# Substitutions in an antibody Fv against malonate semialdehyde decarboxylase

The target was bacterial malonate semialdehyde decarboxylase: MTEGRSDKEIKNIMDTVQDCSVEAFSVPIRDRYQIVTEHKPGRMILLDTGLGFERSEEAIVIQVFTSPRATINKNKFYKLLSKKLQENCNLDPKDLLISVMTNTDVDWSFGFGETQYLSGELPKDDKS

The starting Fv, with heavy (H:) and light (L:) residues numbered sequentially along each chain, was: VH: QVQLQESGAEVMKPGASVKISCKATGYVFTKSAVEWMKQRPGGGLEYIGEIKPRYGHTYYNEKFKGKATFTADTSSNTAYMQLSSLTSEDSAVYYCARWDEEEEYWGQGTTLTVSS VL: DIELTQSPATLSVTPGDSVSLSCRASQSIRDHLHWYQQKSHEPPRLLIKYATELASGIPSRFSGSGSGTDFTLSINSVETEDFGMYFCGQDYRVQSTFGGGTKLEIK

Every structure here was predicted, and every effect reflects a computed assessment of the interface rather than a measurement.

## Step 1: H:His57→Lys and L:Val94→Ile

Together, H:His57→Lys and L:Val94→Ile were predicted to be beneficial. In CDR-H2, the histidine had rested against the target's Glu58. Lysine formed a salt bridge with that glutamate and a hydrogen bond to the backbone of target Asn90.

In CDR-L3, isoleucine did what valine had done, making backbone hydrogen bonds with the target's Glu87 and Asn88 and touching Asn90. The new charge pair was a plausible source of the gain, but neither substitution was tested alone. Both were carried forward into the parent, the best design so far.

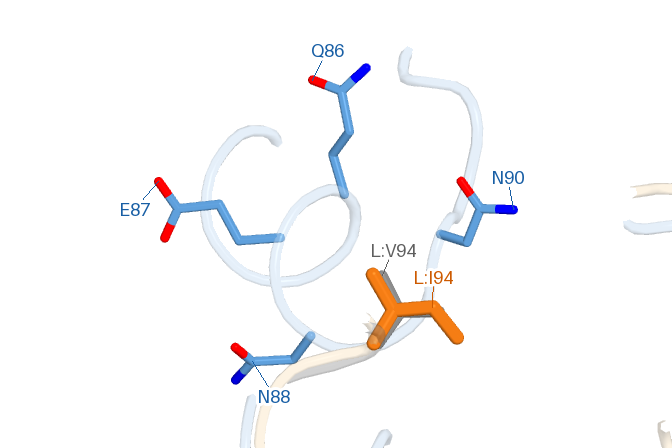
L:Val94→Ile beside target Gln86, Glu87, Asn88 and Asn90, with the old side chain in gray, the new one in orange and the target's residues in blue. Each close-up shows one of several predicted models, with close polar atoms joined by dashes; the text follows the consensus of the predictions, so the two can differ.

## Step 2: H:Glu101→Tyr

The prediction for H:Glu101→Tyr in CDR-H3 was deleterious. The glutamate had sat near the target's Asp7, another negative charge. Tyrosine removed that pairing and lay against target Asp7 and Lys11. Less repulsion and more packing would normally look attractive, so the contacts did not explain the result. The parent kept its glutamate.

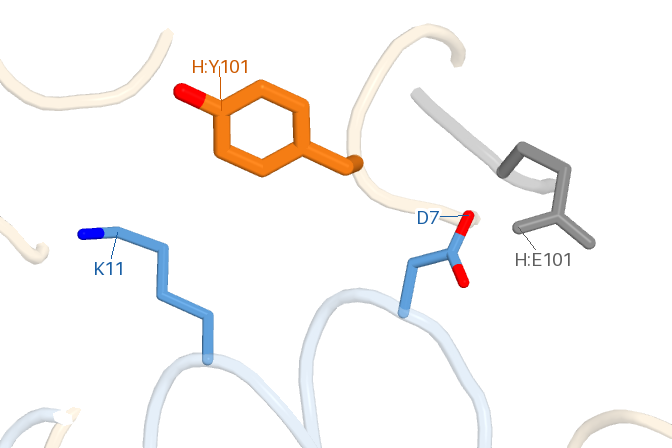
H:Glu101→Tyr near target Asp7 and Lys11, with the old binder laid onto the new pose.

## Step 3: L:Arg30→Lys

L:Arg30→Lys in CDR-L1 was predicted to be strongly deleterious. Arginine had lain against Asp15 and Asp19 on a target helix and formed salt bridges with both, despite the target's Arg32 nearby. With lysine, the complex could not be modelled with confidence, leaving no new contacts to interpret.

Because lysine preserved the charge, shape probably mattered. Arginine's broad guanidinium group can donate hydrogen bonds in several directions, which may let it span two carboxylates better than a single amino group can. Arginine stayed.

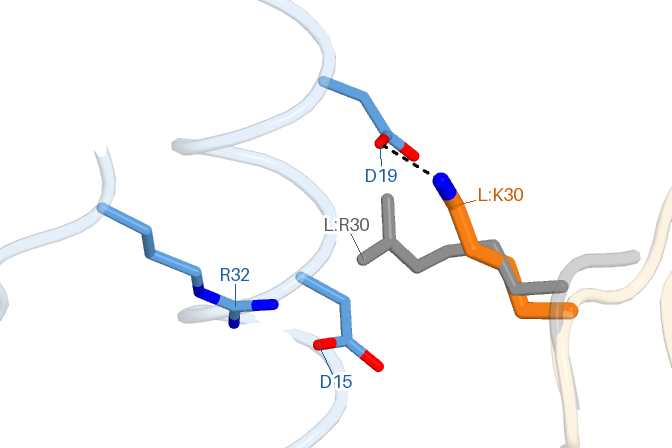
L:Arg30→Lys with target Asp15, Asp19 and Arg32.

## Step 4: L:Tyr92→Trp

In CDR-L3, L:Tyr92→Trp had a beneficial predicted effect. Tyrosine had made a hydrogen bond to the target's Asp19. Tryptophan gave that up but spread across target Asp15, Thr16, Asp19 and Asn88, while L:His32 gained a hydrogen bond to target Asn12. Covering more of this helical surface with a larger ring apparently outweighed the lost polar contact. Tryptophan joined the parent.

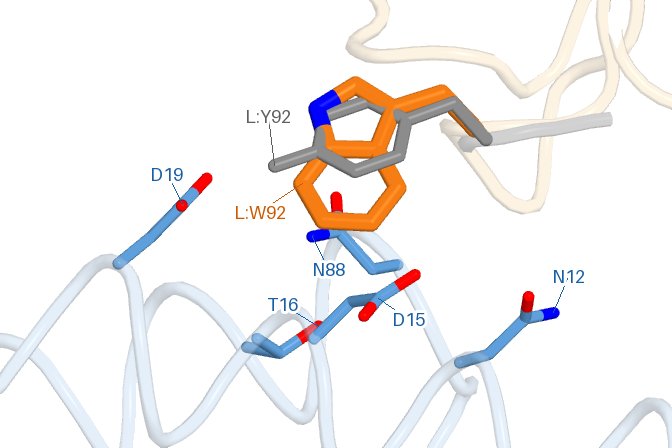
L:Tyr92→Trp among target Asn12, Asp15, Thr16, Asp19 and Asn88.

## Step 5: H:Glu102→Gly

H:Glu102→Gly was predicted to be beneficial and was kept. This CDR-H3 glutamate had made no consistent contact with the target, whereas glycine formed a backbone hydrogen bond to target Asp7.

The neighbours shifted too. H:Asp100 now touched target Ser6 and bonded to the backbone of Asp7, replacing H:Glu101 as the acid close to that aspartate. L:His32 lost its new bond to target Asn12. Glycine permits backbone angles that other residues resist, so added flexibility, along with one less negative charge, may have helped the loop approach.

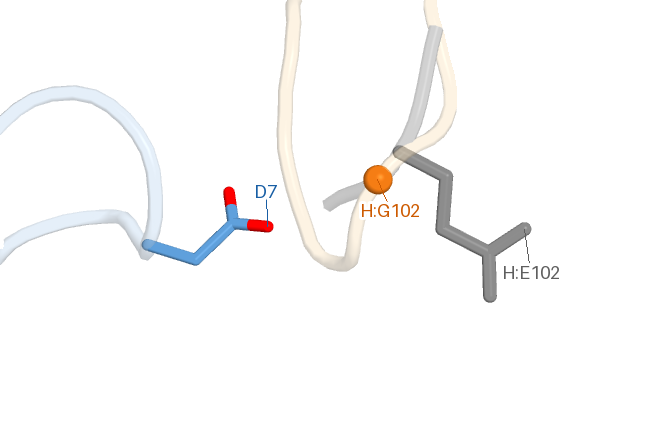
H:Glu102→Gly next to target Asp7.

## Step 6: H:Thr30→His

The substitution H:Thr30→His came out roughly neutral in the prediction. Threonine in CDR-H1 had only grazed the target's Gly4, and histidine found no lasting partner. Elsewhere, H:Lys52 gained packing against target Glu58, and H:Asp100 lost its contacts with target Ser6 and Asp7. The side chain at this peripheral position seemed to matter little, and the parent was unchanged.

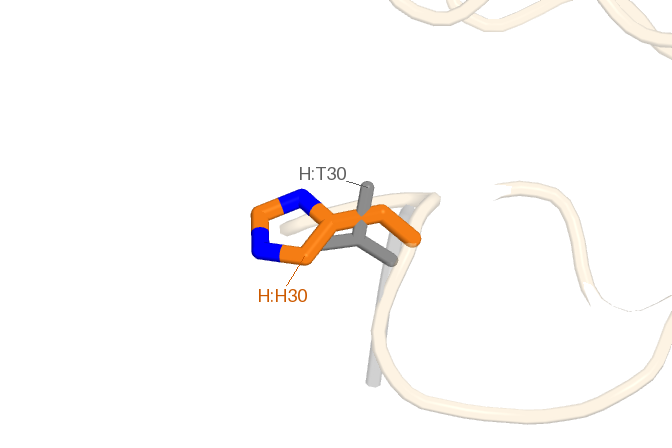
H:Thr30→His, with no target residue close enough to be drawn.

## Step 7: H:Asp100→Leu and L:Tyr50→Gln

Combining H:Asp100→Leu with L:Tyr50→Gln was predicted to be deleterious. Leucine in CDR-H3 kept none of the aspartate's contacts with target Ser6 and Asp7. In CDR-L2, glutamine still touched target Lys11, though without tyrosine's flat ring.

H:Lys57 also lost its salt bridge to target Glu58, and H:Glu101 a backbone hydrogen bond to target Asp7. New contacts, including a salt bridge from H:Arg54 to target Glu3, evidently did not compensate. Either substitution could have been responsible, and both were dropped.

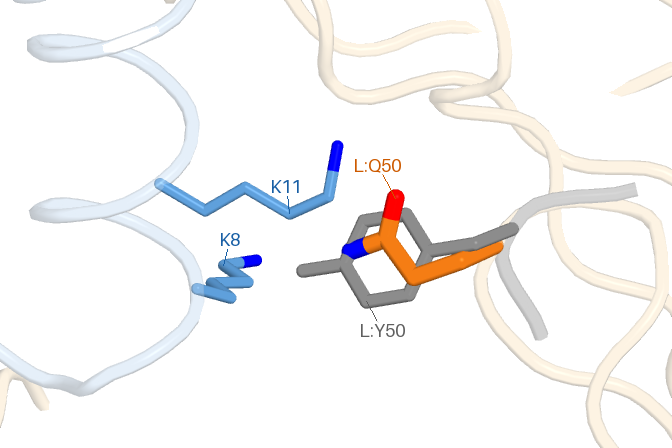
L:Tyr50→Gln beside target Lys8 and Lys11.

## Step 8: L:Arg30→Tyr and L:Tyr50→Phe

A deleterious effect was predicted for L:Arg30→Tyr with L:Tyr50→Phe. L:Tyr30 touched the target's Asp19 and hydrogen-bonded to it, but both salt bridges and the contact with Asp15 were gone. L:Phe50 lay against target Lys8 as well as Lys11, while H:Asp100 lost its hold on target Ser6 and Asp7.

Leaving two acids without their arginine partner was the likeliest cost, in line with step 3, although the phenylalanine's effect could not be separated. Neither change was kept.

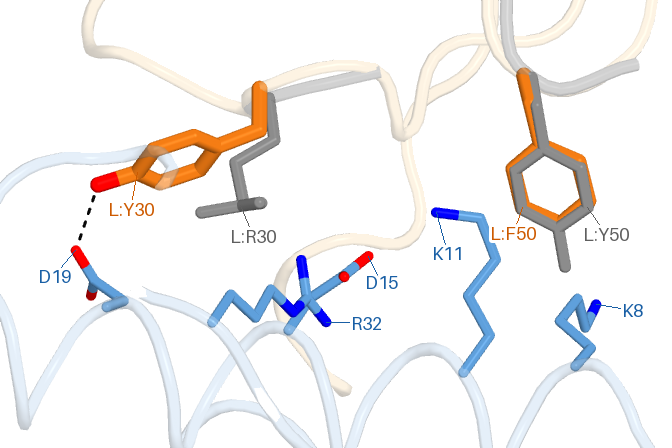
L:Arg30→Tyr and L:Tyr50→Phe with target Lys8, Lys11, Asp15, Asp19 and Arg32.

## Step 9: H:Ser32→Asn and L:Arg30→Asp

H:Ser32→Asn and L:Arg30→Asp were together predicted to be strongly deleterious. No reliable arrangement of the complex emerged. In the parent, the CDR-H1 serine had only brushed target Ser6, whereas the arginine had bridged target Asp15 and Asp19. Placing a third carboxylate there would be expected to turn attraction into repulsion, though the asparagine may also have contributed. The pair was discarded.

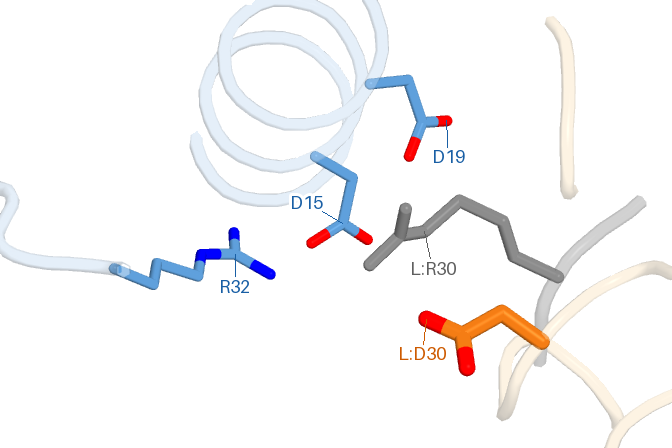
L:Arg30→Asp with target Asp15, Asp19 and Arg32.

## Step 10: H:Ser32→Gly and L:Tyr50→Trp

The pairing of H:Ser32→Gly with L:Tyr50→Trp was predicted to be beneficial. Where serine had hardly reached the target, glycine made a backbone-to-backbone hydrogen bond with target Gly4. Tryptophan rested on target Lys11, as tyrosine had. H:Lys57 gained packing against target Glu58, and H:Asp100 lost its contacts with target Ser6 and Asp7, including the close approach of like charges.

Removing a side chain may have let the two backbones meet, and an indole ring offers a broad face to a lysine. The credit could not be divided, and both substitutions entered the parent.

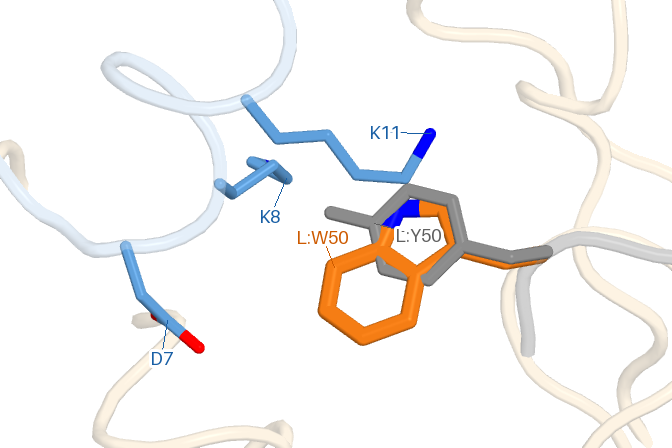
L:Tyr50→Trp near target Asp7, Lys8 and Lys11.

## Step 11: H:Lys57→Asn

For H:Lys57→Asn, the predicted effect was about neutral. Lysine had packed against the target's Glu58, paired with its charge and bonded to the backbone of Asn90. Asparagine made just a hydrogen bond to Glu58. A neutral polar partner thus seemed sufficient in this background, a reason for caution in crediting step 1 to the salt bridge. The parent retained lysine.

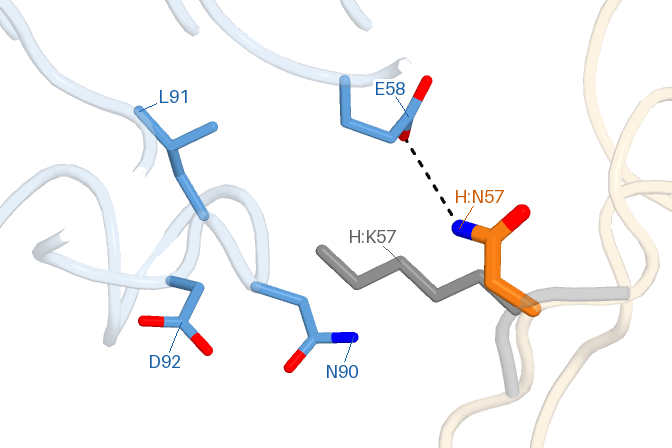
H:Lys57→Asn with target Glu58, Asn90, Leu91 and Asp92.

## Step 12: L:Arg93→Gly

L:Arg93→Gly in CDR-L3 was predicted to be deleterious. Although close to the target's positive Lys84, arginine had packed against Glu87, formed a salt bridge with it and hydrogen-bonded to Asn88. Glycine scarcely reached either partner, and neighbouring L:Trp92 lost its packing and backbone hydrogen bond with target Asn12. The arginine probably helped position the loop as well as making its own contacts, and it stayed.

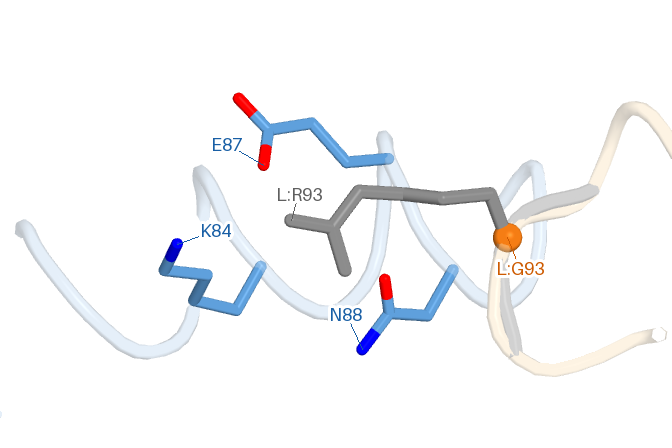
L:Arg93→Gly beside target Lys84, Glu87 and Asn88.

## Step 13: H:Glu101→Arg and L:Asp31→Trp

With H:Glu101→Arg and L:Asp31→Trp, the prediction was deleterious. Arginine, like the glutamate before it, only skimmed target Asp7. In CDR-L1, aspartate had formed a salt bridge with target Lys11 while sitting near the like-charged Asp15. Tryptophan gave up the bridge and instead packed against Asp15 and hydrogen-bonded to it.

Meanwhile, L:Arg30 traded its salt bridge with target Asp15 for a bond to that residue's backbone, and L:His32 lost contact with target Lys11. The bulky ring may have disturbed this charged network, though it was not tested alone. Both changes were dropped.

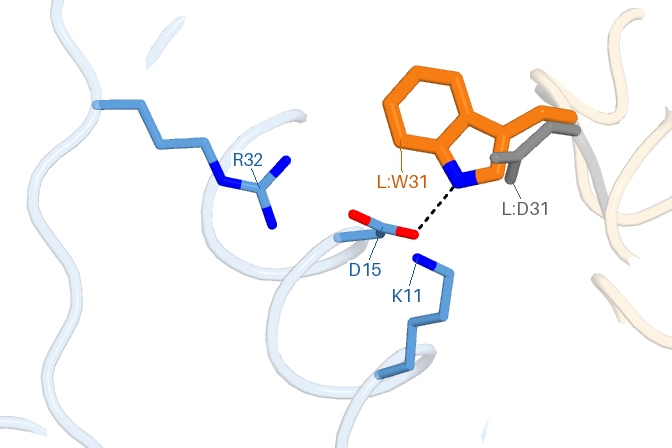
L:Asp31→Trp with target Lys11, Asp15 and Arg32.

## Step 14: H:Arg54→Pro and L:Trp50→Tyr

H:Arg54→Pro together with L:Trp50→Tyr was predicted to be essentially neutral. Proline in CDR-H2 lost the arginine's packing, salt bridge and hydrogen bond with target Glu3, but H:Tyr55 picked up a bond to the Glu3 backbone. Tyrosine, like tryptophan, lay against target Lys11. Unless opposing effects cancelled, the Glu3 salt bridge was dispensable and either ring served. The parent stood.

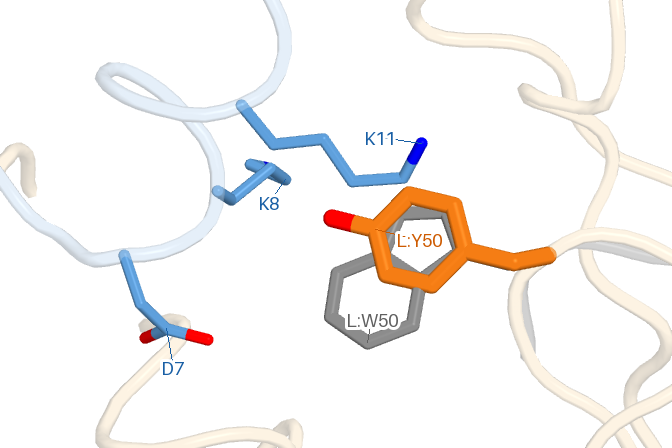
L:Trp50→Tyr near target Asp7, Lys8 and Lys11.

## The final design

The best design was the one from step 10: VH: QVQLQESGAEVMKPGASVKISCKATGYVFTKGAVEWMKQRPGGGLEYIGEIKPRYGKTYYNEKFKGKATFTADTSSNTAYMQLSSLTSEDSAVYYCARWDEGEEYWGQGTTLTVSS VL: DIELTQSPATLSVTPGDSVSLSCRASQSIRDHLHWYQQKSHEPPRLLIKWATELASGIPSRFSGSGSGTDFTLSINSVETEDFGMYFCGQDWRIQSTFGGGTKLEIK

It carried H:Ser32→Gly, H:His57→Lys, H:Glu102→Gly, L:Tyr50→Trp, L:Tyr92→Trp and L:Val94→Ile. Relative to the start, the set was predicted to be strongly beneficial, and the interface was modelled with confidence.

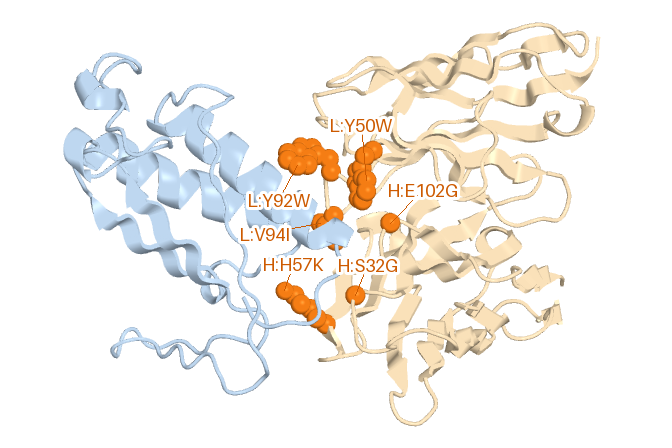
The final complex, with the target in pale blue, the binder in pale orange and the side chains that differ from the start as orange spheres.

## What this target wants from a binder

The predictions favored a light chain matched to the charges on the target's helices. The clearest preference was for L:Arg30 across target Asp15 and Asp19, supported by a large aromatic ring at L:92 and by L:Arg93 against target Glu87. The final model also paired L:Asp31 with target Lys11, L:Asp91 and H:Glu35 with target Lys8, and H:Lys52 with target Glu9 and Glu58, though none of these was tested in isolation.

Near the target's N-terminus, the predictions favored backbone contact through glycine at H:102 and possibly H:32. They accepted lysine or asparagine at H:57 facing target Glu58, and apparently tryptophan or tyrosine at L:50 over target Lys11.

They argued against replacing L:Arg30, even with lysine, stripping the side chain from L:93, or putting tyrosine at H:101. Bulk at L:31, leucine at H:100 and glutamine at L:50 were also suspect, but only on the evidence of paired substitutions.